Student: The target is a STAS-like domain-containing protein from Alphaproteobacteria.

Target sequence: MNTVVFSIAKDFSPHPGPRYAKQGANSGESLRQHLMKILRDHPTKLLIDLDGTKGIGSSFLDEAFGGLVRSEHMSKNDLLNCFEFRSTLDPSYIVEIIDSINRAEPAATH

Starting minibinder sequence: MKKLTEEQIREFDEVEYKEAKATFKKYKKLFKKNGFEISKGDEHAFVMAVQSALTGAVRKVVESQ

Predicted starting complex, target first:
Amino acid sequence: MNTVVFSIAKDFSPHPGPRYAKQGANSGESLRQHLMKILRDHPTKLLIDLDGTKGIGSSFLDEAFGGLVRSEHMSKNDLLNCFEFRSTLDPSYIVEIIDSINRAEPAATH
Amino acid sequence: MKKLTEEQIREFDEVEYKEAKATFKKYKKLFKKNGFEISKGDEHAFVMAVQSALTGAVRKVVESQ
């Protein structure tokens, strides 16, 4: 299976914004929805490149990736099979993402 | 170790983001008073950093329960 690179800075926004779309542009919620559409339309493995942004908030990362578990109900195993992460300029973003995924619990679907 | 529910995440996030923006408004005045120029990128970086700090502080309190 080929891995497709998805650069947050180039393919989404160099200014990742707040957690929710209603709070502003380029939200973590918006990124999550965008990534789910990519996976549904063309199942592939995504290498998420975090380099090149003007700064990424922990709430953005939590909603974009922790939200895959909570809101999209993706298993943590499937999530880690679908995504790889690269952050060479600031490796702490990878730590934040993994922590967010590990803390996440599926939200009630009812 | 306790965790926030999805509804609680939303509730705390609304306060955290609002307070981070309000904090920037106060510091924007202080920056201008002291002769610093503030770009949109500077505003973005400031707000994201402050909100991340607030989120971290909330997590510490919650996890200590």

Tutor: The structures and binding effects here, however plausible, are predictions rather than measurements.

Student: What does Tyr17Phe/Gly41Ser do to the binder?

Tutor: It comes out ahead in the prediction and becomes the template for further mutations. Phe17 rests against the target's Pro18 and Gln23 as tyrosine does, so the hydroxyl seems dispensable. Ser41 grazes target His15 and Lys54, whereas glycine has no lasting contact. Either mutation could supply the gain.

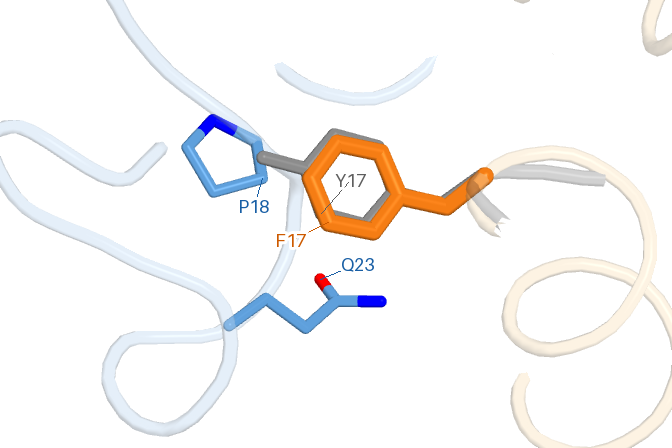
Tyr17Phe, with the old side chain gray, the new one orange, and target Pro18 and Gln23 blue. Throughout, dashed lines are the polar contacts of just the one model drawn; the description keeps to bonds found in a majority of the models.

Student: What about Lys3Leu?

Tutor: It is predicted to be harmless but no help, so the template stays. Leucine in this binder loop still touches target Arg103, but loses the hydrogen bond to its backbone and the salt bridge to target Glu105. Those polar links apparently add little.

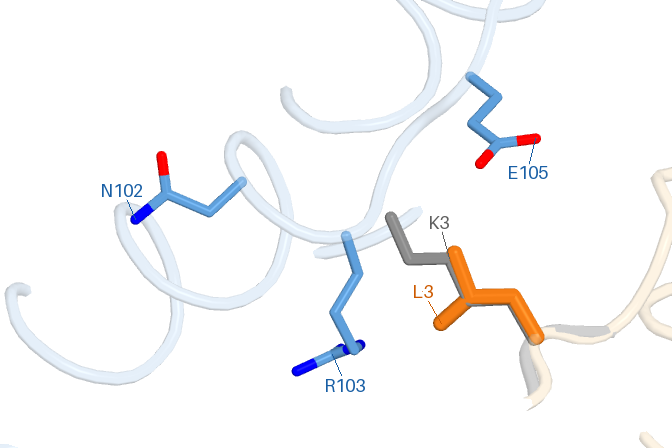
Lys3Leu with target Asn102, Arg103 and Glu105.

Student: And Phe17Ala/Gln51Thr?

Tutor: This mutant is far less likely to bind, by the model, and cannot be placed reliably on the target. Alanine removes the ring lying against target Pro18 and Gln23, while the template's Gln51 only brushes target Ser59. The missing ring is a plausible cause, though the mutations are not separated.

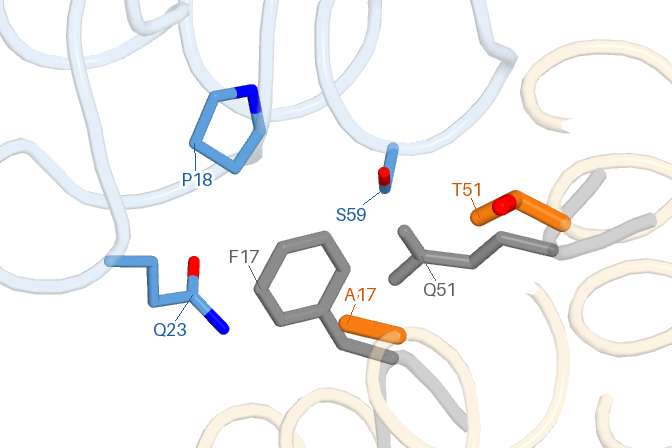
Phe17Ala/Gln51Thr with target Pro18, Gln23 and Ser59.

Student: How does Asp13Met/Ser41His fare?

Tutor: It comes out behind in the prediction. The template's Asp13 sits against target Arg19 and Tyr20, forming a salt bridge with the arginine and a hydrogen bond with target Gln23. The mutant docks differently, with Met13 against target Val4 and His42, and His41 against target Ala25. Losing the charge pair may release the original arrangement.

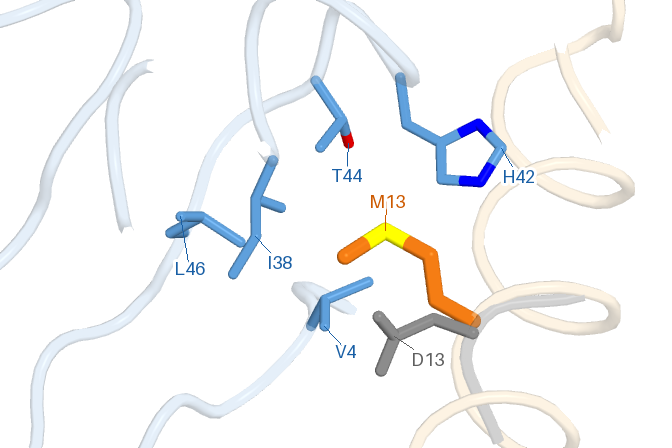
Asp13Met, with the old binder laid onto the new pose, beside target Val4, Ile38, His42, Thr44 and Leu46.

Student: What happens with Lys3Arg?

Tutor: It comes out about level in the prediction, and Lys3 stays. Arginine keeps the positive charge and touches target Arg103, yet, like leucine, it loses the backbone hydrogen bond and the bridge to target Glu105.

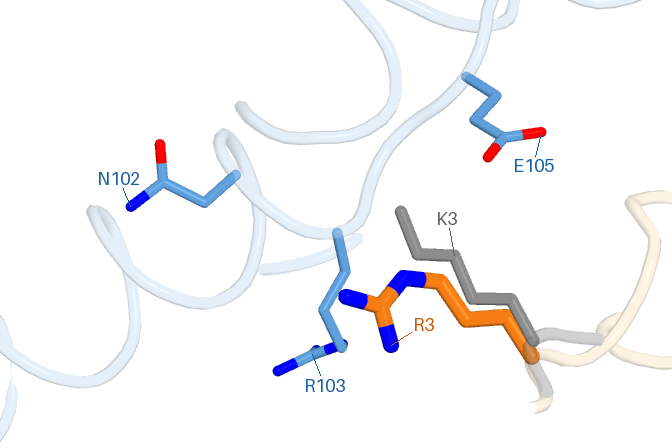
Lys3Arg with target Asn102, Arg103 and Glu105.

Student: And Ser52Thr?

Tutor: It is predicted to be helpful and joins the template. In the binder's second helix, threonine keeps serine's hydrogen bond to the backbone of target Ser58 and also nestles against that residue, plausibly through its extra methyl group. Binder Arg59 gains a salt bridge to target Glu96, which may contribute.

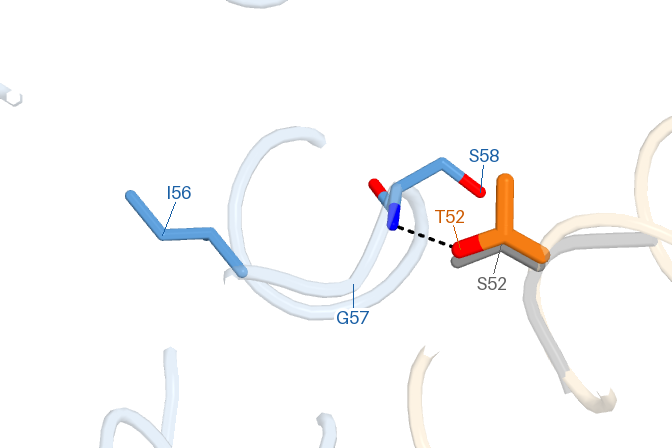
Ser52Thr with target Ile56, Gly57 and Ser58.

Student: What does Arg59Trp do?

Tutor: It is predicted to be very harmful. Tryptophan still lies against target Arg103 and removes the closeness of like charges, but cannot form the salt bridge with target Glu96, which may matter more. Binder Lys3 and Gln51 also lose hydrogen bonds, and a new bridge from binder Glu14 to target Lys22 does not compensate.

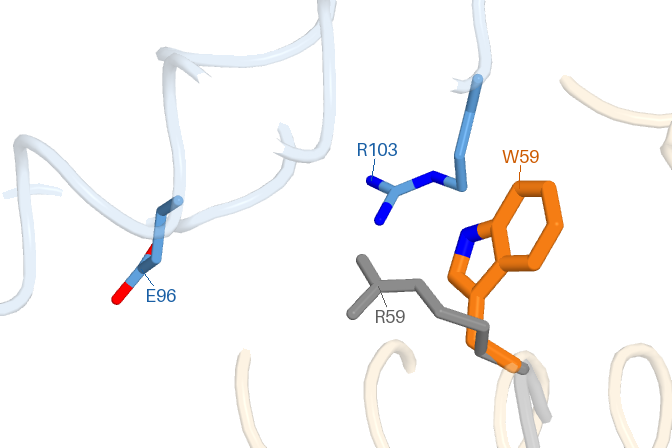
Arg59Trp with target Glu96 and Arg103.

Student: How about Asp13Gln?

Tutor: The mutant falls far behind in the prediction, with no dependable docking arrangement. Glutamine can form hydrogen bonds, but is longer than aspartate and uncharged. This single mutation suggests that a short, acidic side chain facing target Arg19 anchors the binder's first helix.

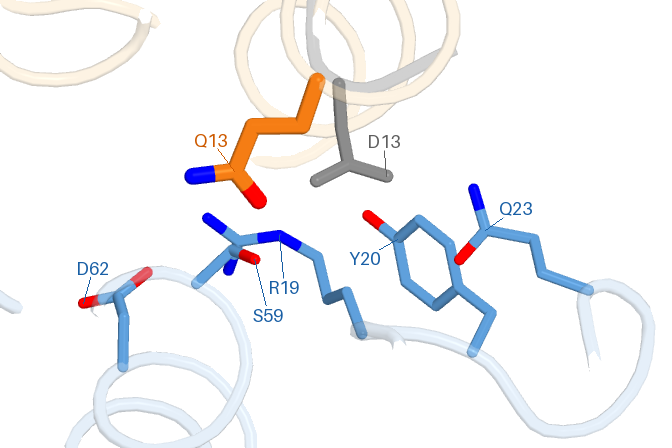
Asp13Gln laid onto the earlier design's pose, with target Arg19, Tyr20, Gln23, Ser59 and Asp62.

Student: And His44Asn?

Tutor: This mutant is more likely to bind, by the model, and becomes the template. Asparagine keeps the hydrogen bond to the target backbone at Pro16, giving up the one at Gly55 and the contact with target His15. The smaller side chain may let its neighbors settle closer: binder Asp42 now forms a salt bridge with target Lys54, binder Ala45 touches that lysine, and binder Met48 reaches target Pro18.

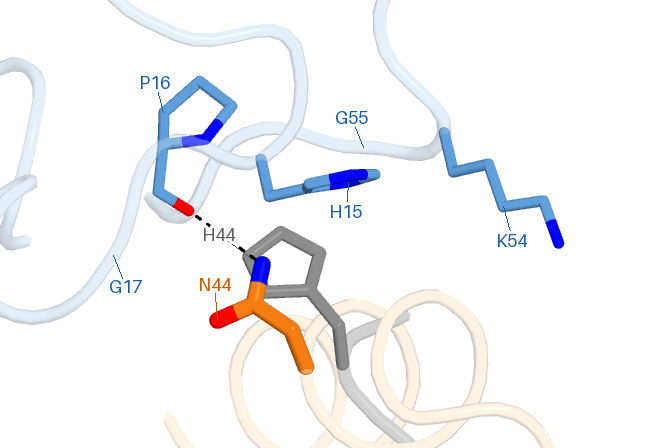
His44Asn with target His15, Pro16, Gly17, Lys54 and Gly55.

Student: What comes of Arg10Lys/Gln51Met?

Tutor: The pair is predicted to be strongly harmful. Lys10 leans on target Tyr20 as arginine does, and Met51 skims target Ser59 as glutamine does. Elsewhere, binder Thr55 loses its hydrogen bond to Ser59, while binder Lys3 gains packing against target Glu105. These contacts hardly explain so large a drop.

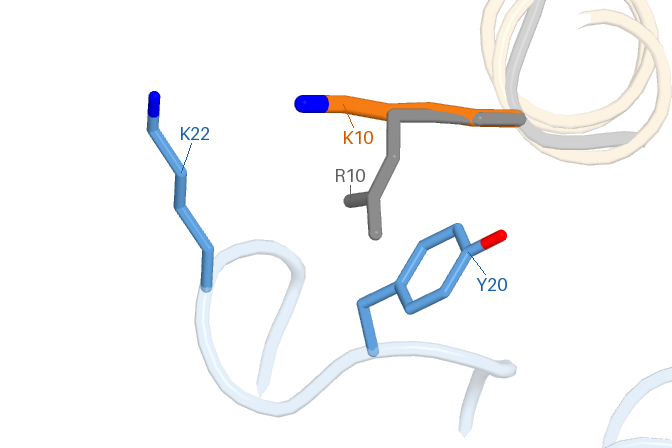
Arg10Lys with target Tyr20 and Lys22.

Student: What about Glu16Gln?

Tutor: It is about as likely to bind, by the model, and is not kept. Either side chain only brushes target Ser59, so the charge here seems unimportant.

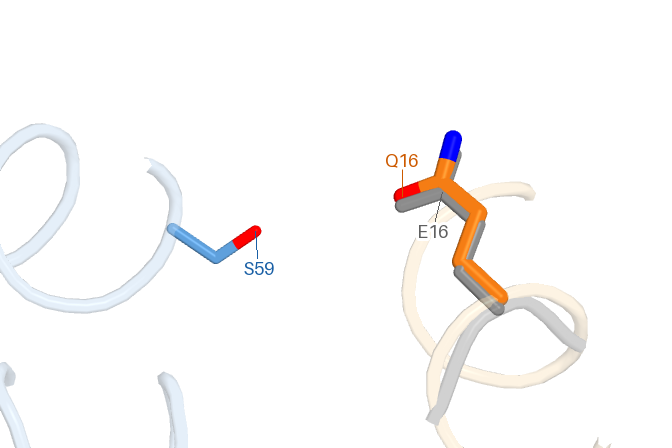
Glu16Gln with target Ser59.

Student: And Lys3Arg on the current template?

Tutor: Again it is predicted to be neutral, and Lys3 stays. This time arginine retains the bridge to target Glu105 as well as touching target Arg103, losing only the backbone hydrogen bond.

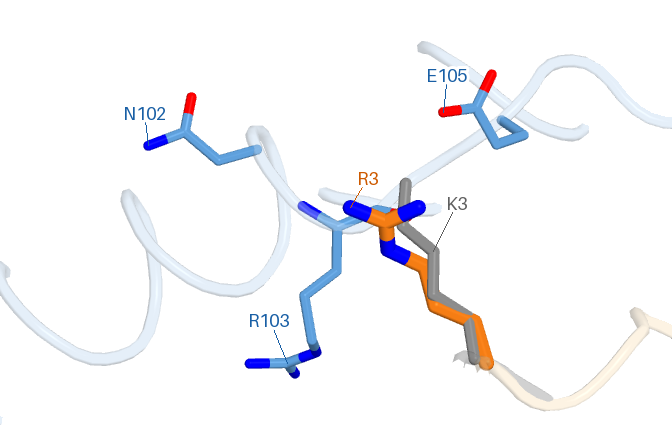
Lys3Arg beside target Asn102, Arg103 and Glu105.

Student: How does Thr52Ser/Arg59Lys do?

Tutor: It is less likely to bind, by the model. Ser52 adds a hydrogen bond to target Ser58 but loses threonine's snug fit there. Lys59 stays beside target Arg103 and pairs with target Asp99 instead of Glu96. Binder Thr55 also loses its bond to target Ser59. Both mutations preserve the general chemistry, so shape and reach may matter, though neither can be blamed alone.

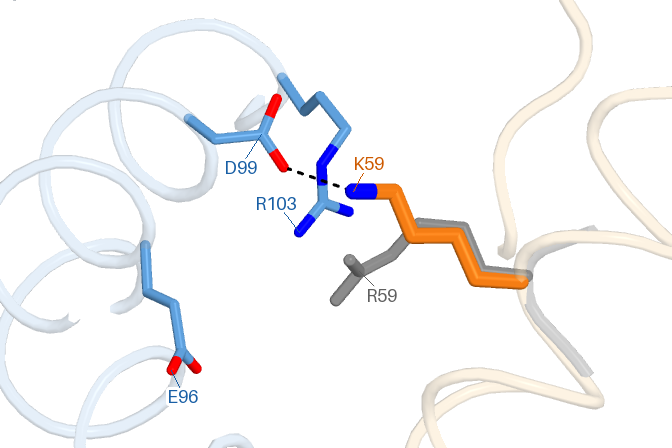
Arg59Lys with target Glu96, Asp99 and Arg103.

Student: What does Asp42Gln do?

Tutor: It comes out roughly even in the prediction, leaving the template unchanged. Glutamine finds no stable partner, so the salt bridge to target Lys54 disappears, along with binder Ala45's contact there and binder Lys3's hydrogen bond. That bridge is therefore unlikely to explain the benefit of His44Asn by itself.

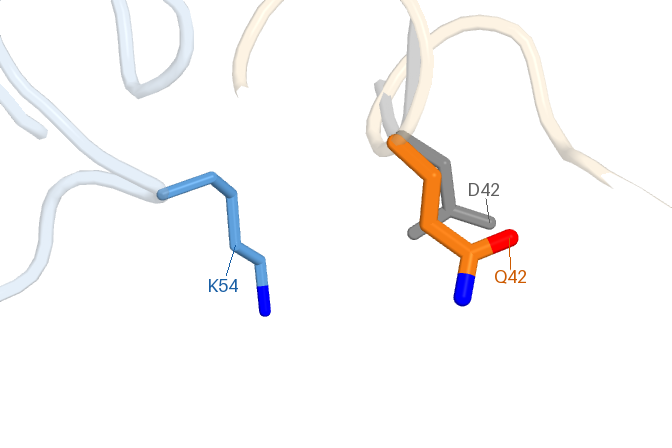
Asp42Gln with target Lys54.

Student: And Arg10Gln?

Tutor: It is predicted to be harmless, without a gain, so Arg10 stays. Glutamine still rests on target Tyr20, and binder Glu14 gains a bridge to target Lys22. This tolerance casts suspicion on Gln51Met in the earlier pair, without proving it responsible.

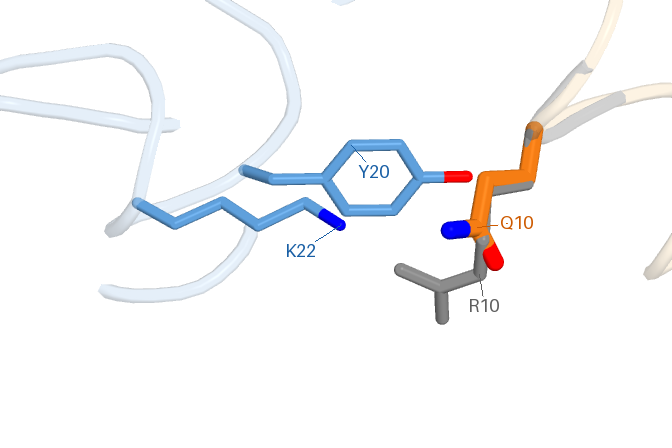
Arg10Gln with target Tyr20 and Lys22.

Student: What about Ser41Lys/Arg59Phe?

Tutor: It comes out far behind in the prediction. The template's Ser41 hydrogen-bonds to target His15 and touches target Lys54, whereas Lys41 holds neither, perhaps repelled by that lysine. Phe59 lies against target Asp62 and Arg103, without the bridge to Glu96. The binder shifts, and its Lys3 and Asp42 lose their salt bridges too. The result echoes Arg59Trp, although both mutations may contribute.

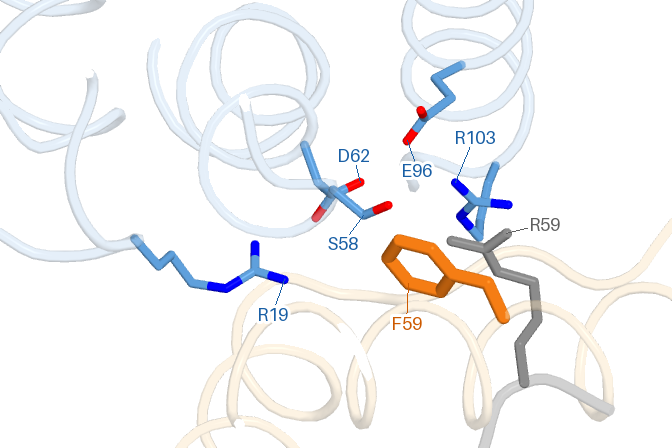
Arg59Phe with target Arg19, Ser58, Asp62, Glu96 and Arg103.

Student: Which design is best overall?

Tutor: The template carrying Tyr17Phe/Gly41Ser/His44Asn/Ser52Thr. By the model, it is far more likely to bind than the starting design, and its interface is predicted with confidence.

Final sequence: MKKLTEEQIREFDEVEFKEAKATFKKYKKLFKKNGFEISKSDENAFVMAVQTALTGAVRKVVESQ

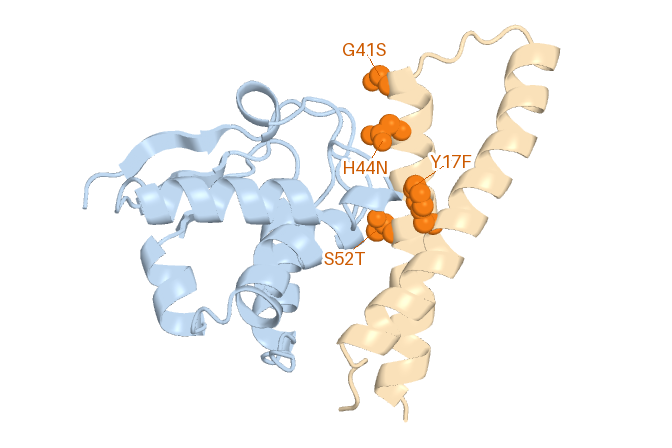
The whole final complex, with the target pale blue, the binder pale orange, and side chains that differ from the start as orange spheres.

Student: So what does this target want from a binder?

Tutor: On the first helix, the predictions favor a short acid, Asp13, facing target Arg19, Tyr20 and Gln23, and probably an aromatic ring at position 17 against target Pro18. On the second, they favor compact polar residues: Asn44 at the backbone of target Pro16, Thr52 against target Ser58, and possibly Ser41 beside target His15. Arg59 is preferred for reaching target Glu96, despite the nearby positive charge of target Arg103. Binder Thr55's hydrogen bond to target Ser59 may also be worth preserving, though that evidence is indirect.

Binder positions 3, 10, 16 and 42 each tolerate losing their charge, so a modelled salt bridge is not always important. The predictions argue against replacing Asp13 with a neutral residue or putting an aromatic at position 59. Less certainly, because the evidence comes from paired mutations, they also disfavor removing the ring at 17, enlarging Ser41 or replacing Gln51.